Reshaping a minibinder against an Edaphobacter hydrolase

The binder covers a patch of an SGNH/GDSL hydrolase family protein from an unclassified Edaphobacter. Here two helices and the neighbouring strands present hydrophobic side chains, bordered by loops that offer charged groups and exposed backbone. The binder is a 63-residue minibinder that meets this surface mainly through two helices.

Target sequence: MNFLRRRLNSADTTSQLDFINSRPFPPDAFKVLFIGDSLMIHGQLKGVWDVSSGMAASRPENDYVHLVSKGLQEEITRPAEALYNNGGNGRLREILEYIQVRNLAPDMVIIQGGENDTFDRQFREYYPQLLDFYACPRIVLGDWFSKDKSDYSGSLCRERGLPFVNLCDISADKQNSGWGGPYDRKDVASHPNDSGHAAIAKGVLAKVKAMVLQNI

Starting binder sequence: MRRKLTKQERLLRAAFARWALRRYRNAPVPPSFVRMIKRILEDQGYRVRIVRRGNKVFLEVRR

Every structure here is predicted, and every binding outcome is computed from those models rather than measured. Each candidate is made from the best design so far, called the reference, and is compared with it. Substitutions always refer to the binder.

1. L12Q changes a leucine in the first helix that rests against target M108, P137, V208, M211 and V212. Predicted binding is greatly reduced, and the starting design remains the reference. The candidate cannot be placed reliably on the target. Glutamine probably fits poorly because these hydrophobic side chains offer its amide little chance to hydrogen-bond.

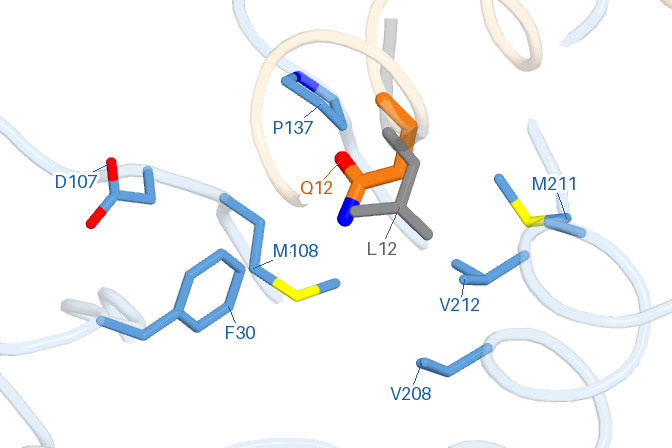
L12Q is laid onto the reference pose near target M108, P137, M211 and V212, with the old side chain gray, the new one orange and target residues blue. Here and below, any dashes link polar atoms that lie close in one sampled model; only those that persist from model to model count as bonds in the text.

2. F16M replaces a ring touching target F30, I76, T77, V208 and V212, while Y24S replaces one that grazes target R78. The pair reduces predicted binding and is dropped. Methionine keeps F30, I76 and V212 but misses the other two, and serine only brushes target D28. A flexible chain may fill this hydrophobic site less fully than a ring, though Y24S could also contribute.

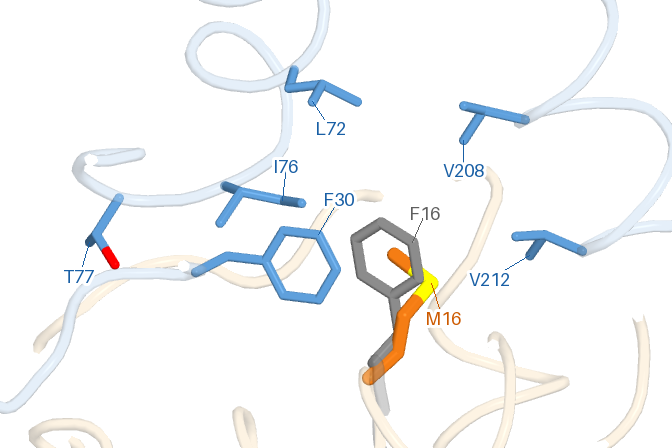
F16M is shown among target F30, I76, T77, V208 and V212.

3. E9S and R13L alter a glutamate lying against target M211 and an arginine that touches target V212 and hydrogen-bonds to the backbone of M211 and Q214. Predicted binding is essentially unchanged, so the reference stays. Serine still meets M211 and leucine still meets V212. The arginine's hydrogen bonds seem dispensable, or are offset by new contacts elsewhere with target N215 and I216.

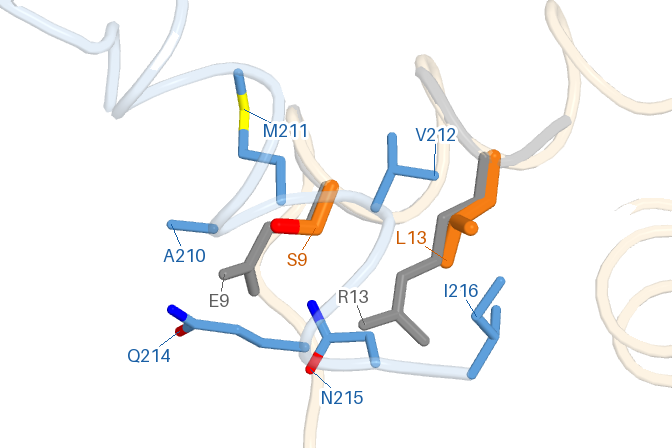
R13L and E9S appear beside target M211, V212 and Q214.

4. A27R changes a loop alanine with no lasting target contact, and I37Y a second-helix isoleucine that just reaches target I76. Predicted binding is improved, and both substitutions enter the reference. Arginine forms a salt bridge with target D28, and tyrosine hydrogen-bonds to the backbone of I76. Both longer side chains reach polar partners, so either or both may account for the gain.

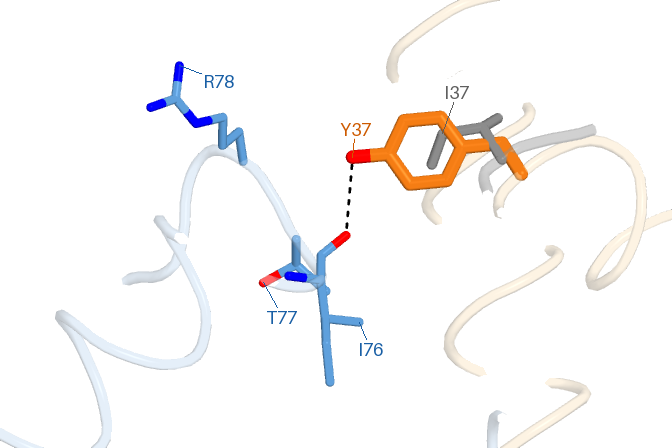
I37Y is shown with target I76, T77 and R78.

5. L12F enlarges the leucine seated among target M108, P137, V208, M211 and V212, and F33Y adds a hydroxyl to a ring touching target E74, E75 and R78. With predicted binding about the same, neither is kept. Binder F12 loses V208 but reaches target R138, I139 and P163, while Y33 hydrogen-bonds to the backbone of target Q73 and E74. Binder Q8 loses its hydrogen bond, so gains and losses may cancel.

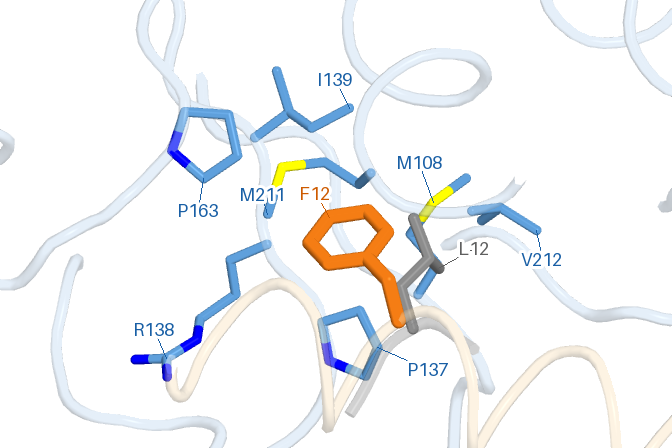
L12F is drawn among target M108, P137, R138, I139 and P163.

6. A15K lengthens an alanine in marginal contact with target F30, D107 and P137, and R23K replaces an arginine resting on target D28. Predicted binding is sharply reduced, and the reference stands. No dependable pose emerges. Since R23K preserves the charge, crowding by lysine at position 15 is a plausible cause, but the two effects are not separated.

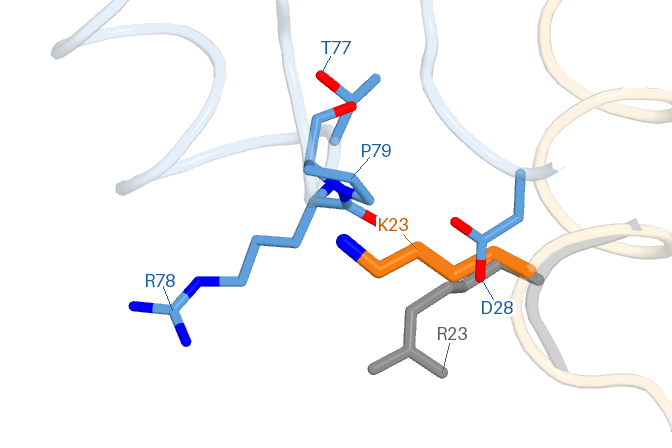
R23K is overlaid on the reference pose near target D28, R78 and P79.

7. R13V replaces the arginine that hydrogen-bonds to the backbone of target M211 and Q214 and touches V212 and I216. The result is a large reduction in predicted binding, and valine is discarded. It touches only M211, while binder L12 loses target V212 and binder Q8 rearranges its contacts. Leucine also lacks those hydrogen bonds yet is tolerated in candidate 3, so valine's short, beta-branched shape, less suited to a helix, is the likelier problem.

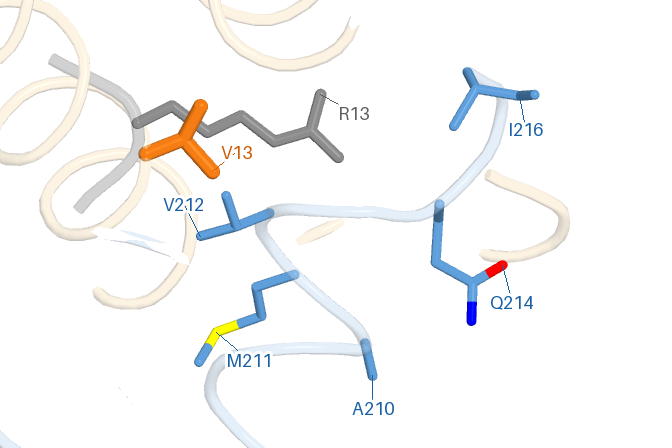
R13V is shown beside target M211, V212, Q214 and I216.

8. L12V shortens the leucine in the hydrophobic patch around target M108 and V212, and F33E replaces the ring on target E74, E75 and R78. Together they greatly reduce predicted binding and are set aside. The model finds no trustworthy placement. Valine may underfill its site, and glutamate may be repelled by the two target glutamates.

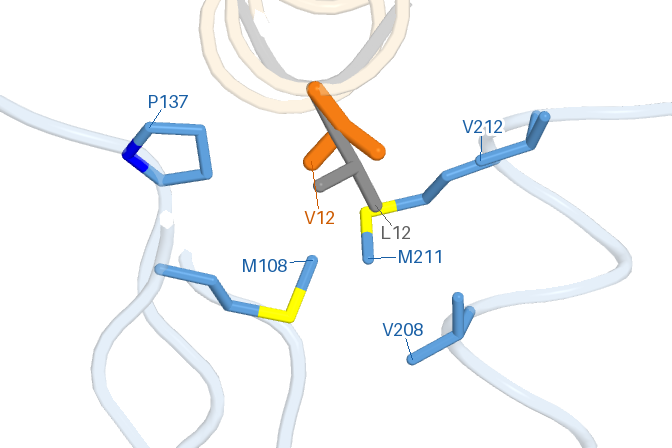
L12V appears with target M108, P137, V208, M211 and V212.

9. R13P replaces the arginine bonded to the backbone of target M211 and Q214, and F16Y modifies the ring among target F30, I76, T77, V208 and V212. Predicted binding is strongly reduced, leaving the reference in place. The pose is too uncertain to read contacts from. Proline lacks the backbone NH that a helix uses, so it may distort the first helix, although tyrosine could add to the cost.

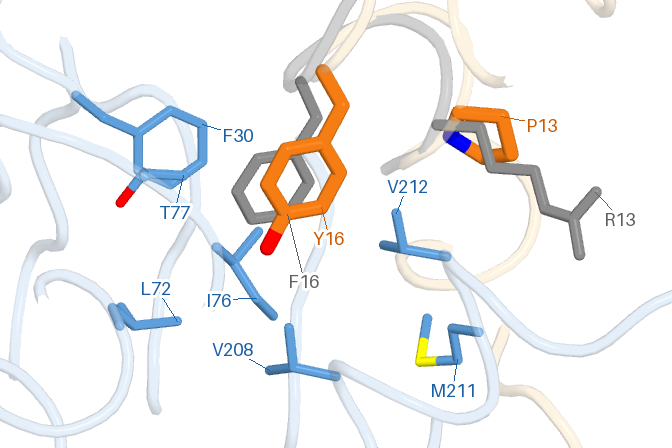
F16Y and R13P are laid onto the reference pose near target F30, I76, M211 and V212.

10. Q8L changes a glutamine that hydrogen-bonds to the backbone of target R138 and touches L162 and P163, while L11W enlarges a leucine on target P137. This candidate has much reduced predicted binding and is dropped. It has no reliable pose. Leucine cannot supply the side-chain hydrogen bond and tryptophan may be too bulky, so either could be responsible.

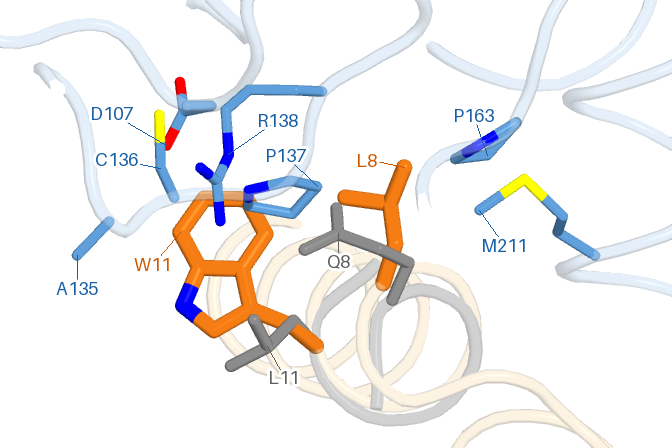
Q8L and L11W are overlaid on the reference pose beside target P137, R138 and P163.

11. F16Y, at the ring between target F30, I76 and V212, is now paired with F33G, which removes the side chain on target E74, E75 and R78. Predicted binding is reduced, and neither carries forward. Tyrosine retains all of phenylalanine's partners, whereas glycine makes no stable contact. Lost packing at position 33 is the simpler explanation, and the retained pose points to proline as the main trouble in candidate 9.

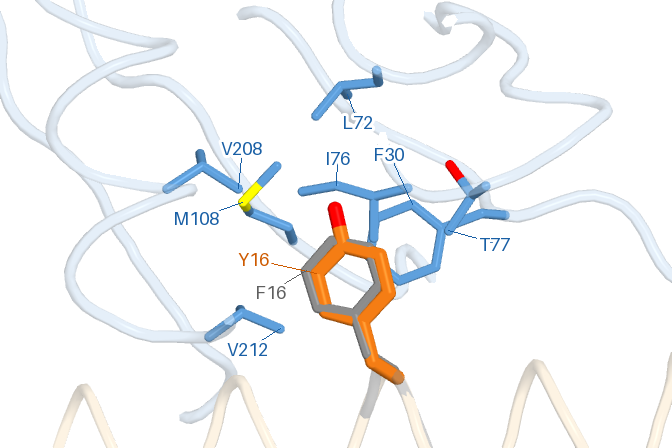
F16Y is drawn among target F30, I76, T77, V208 and V212.

12. W19F trims a tryptophan that hydrogen-bonds to the backbone of target D28 and lies against F30, T77 and R78. This improves predicted binding, making the candidate the reference. Phenylalanine contacts target A29, F30, T77 and P79. Binder R22 now bonds to the D28 backbone, and binder F33 gains target I76 and T77, suggesting that the smaller ring lets both helices settle more closely.

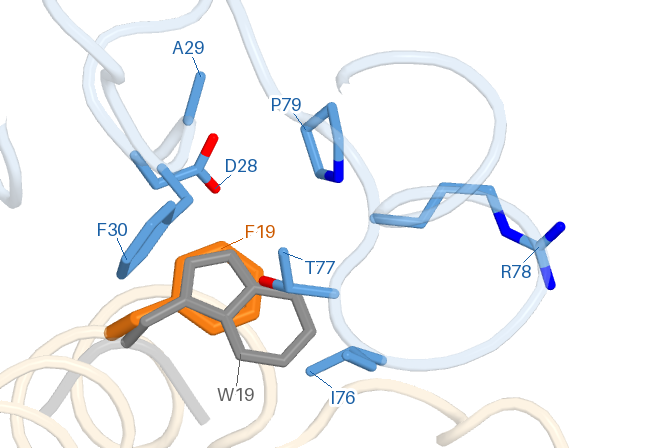
W19F is shown with target D28, A29, F30, T77 and P79.

13. R13N shortens the arginine now bonded to the backbone of target M211, V212 and Q214, and F19L replaces the ring on target A29, F30, T77 and P79. Predicted binding is effectively unchanged, and the reference is retained. Asparagine hydrogen-bonds to the backbone of target M211 and L213 and still touches V212, while leucine meets target D28 and F30. Each seems able to cover much of its predecessor's role.

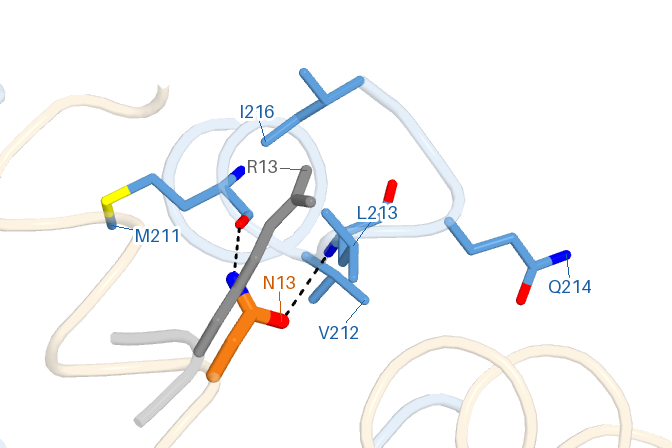
R13N appears beside target M211, V212, L213 and Q214.

14. R3Q alters a loop arginine with hydrogen bonds to target Q214 and N215, and Q8L the glutamine bonded to the backbone of target R138. A steep reduction in predicted binding rules the pair out. Binder Q3 only skims N215, and L8 stays against target L162 and P163 without the hydrogen bond. The lost polar links probably matter, but their separate shares are unknown.

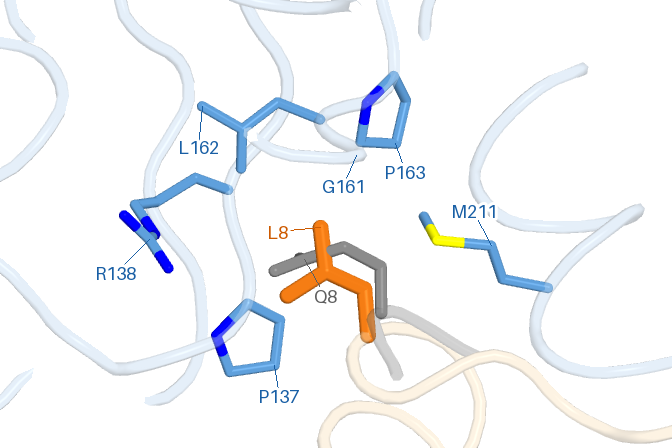
Q8L is shown near target R138, L162 and P163.

15. F33L replaces a ring that now spans target E74, E75, I76, T77 and R78. Predicted binding is reduced, so phenylalanine stays. Leucine touches only I76. Hydrophobicity alone appears insufficient here, with a broad, flat ring better able to cover the end of the target helix and the following loop.

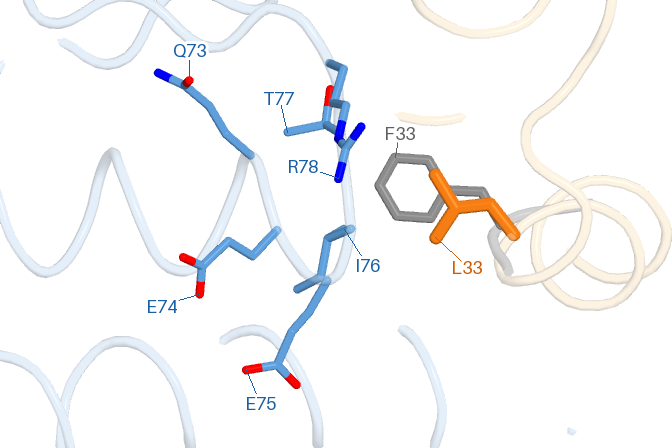
F33L is drawn alongside target Q73 through R78.

16. E9D shortens the glutamate on target M211, and F19W restores tryptophan where phenylalanine touches target A29, F30, T77 and P79. Predicted binding is greatly reduced, and the reference holds. No convincing pose is found. Because this sequence differs from candidate 4 only by E9D, aspartate is implicated beyond the cost of the reversal. Serine is tolerated in candidate 3, so the cause may be a charge held close to the helix backbone rather than shortness itself.

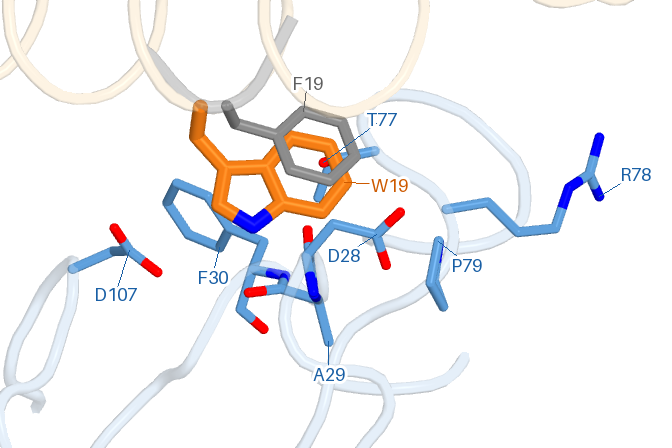
F19W is laid onto the reference pose near target D28, F30, T77 and P79.

17. I40F enlarges a second-helix residue touching target V212, and D43E lengthens one that grazes target I216. The pair improves predicted binding and joins the reference. Phenylalanine still meets V212, while glutamate has no persistent partner. Binder M36 gains target I216, and binder F16 loses target V208. These contacts do not clearly explain the improvement.

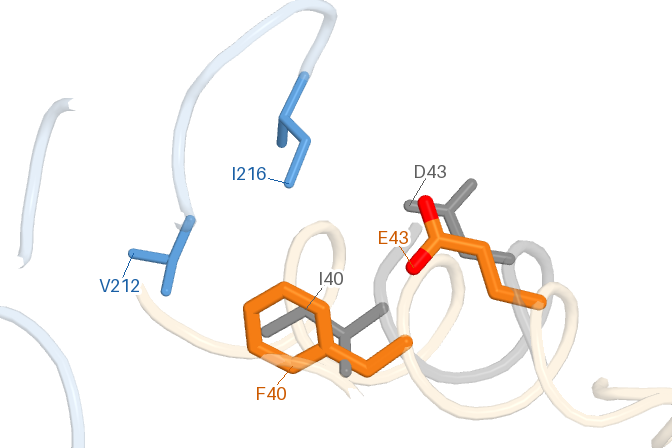
I40F and D43E are shown with target V212 and I216.

18. R35V changes an arginine without a regular target partner, and M36N a methionine lying against target I76, L213 and I216. Predicted binding is heavily reduced, and both are rejected. Valine remains out of contact, asparagine only brushes L213, and binder Y37 loses its hydrogen bond to I76. A short polar side chain probably cannot bridge these hydrophobic residues, though valine may also weaken the helix.

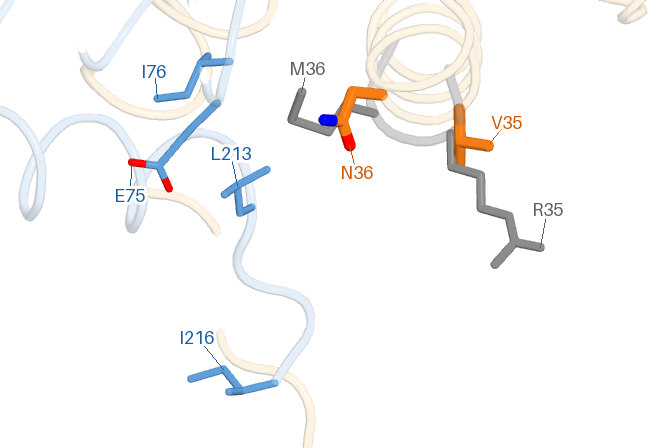
M36N and R35V appear with target I76, L213 and I216.

The best design is candidate 17, which carries W19F, A27R, I37Y, I40F and D43E. Its predicted binding is greatly improved over the start, and its interface is modelled with confidence.

Final binder sequence: MRRKLTKQERLLRAAFARFALRRYRNRPVPPSFVRMYKRFLEEQGYRVRIVRRGNKVFLEVRR

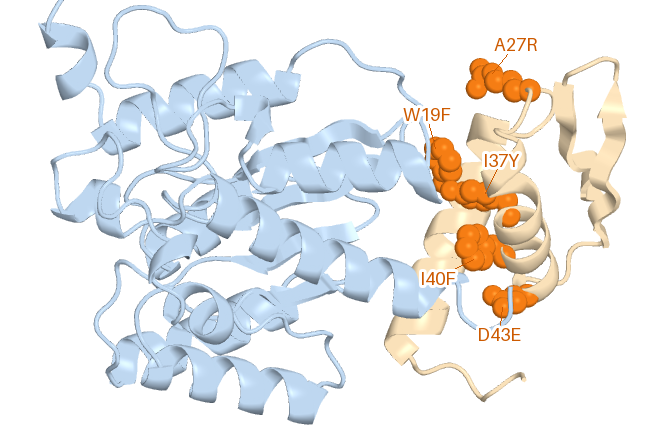
The whole final complex shows the target in pale blue and the binder in pale orange, with side chains that differ from the start as orange spheres.

The predictions favor a hydrophobic centre supplied by both binder helices. On the first, position 12 suits leucine, or apparently phenylalanine, against target M108, P137 and V212, and position 16 suits phenylalanine against target F30 and I76. Position 19 prefers phenylalanine to tryptophan, with leucine tolerated in one pairing. On the second helix, position 33 calls for an aromatic ring across target E74 to R78, while binder M36 and F40 cover the target's hydrophobic C-terminal residues.

Around that centre, the favored designs make polar links: binder Q8 and Y37 to the backbone of target R138 and I76, binder R22 to target D107, and binder R23 and R27 to target D28. Position 13 accepts several side chains that keep contact with target V212. The predictions argue most directly against glutamine at binder position 12, valine at 13, leucine at 33 and aspartate at 9. Paired substitutions also counsel against proline in the first helix, added bulk at 11 or 15, a short polar residue at 36, and removing the hydrogen bonds made by positions 3 and 8.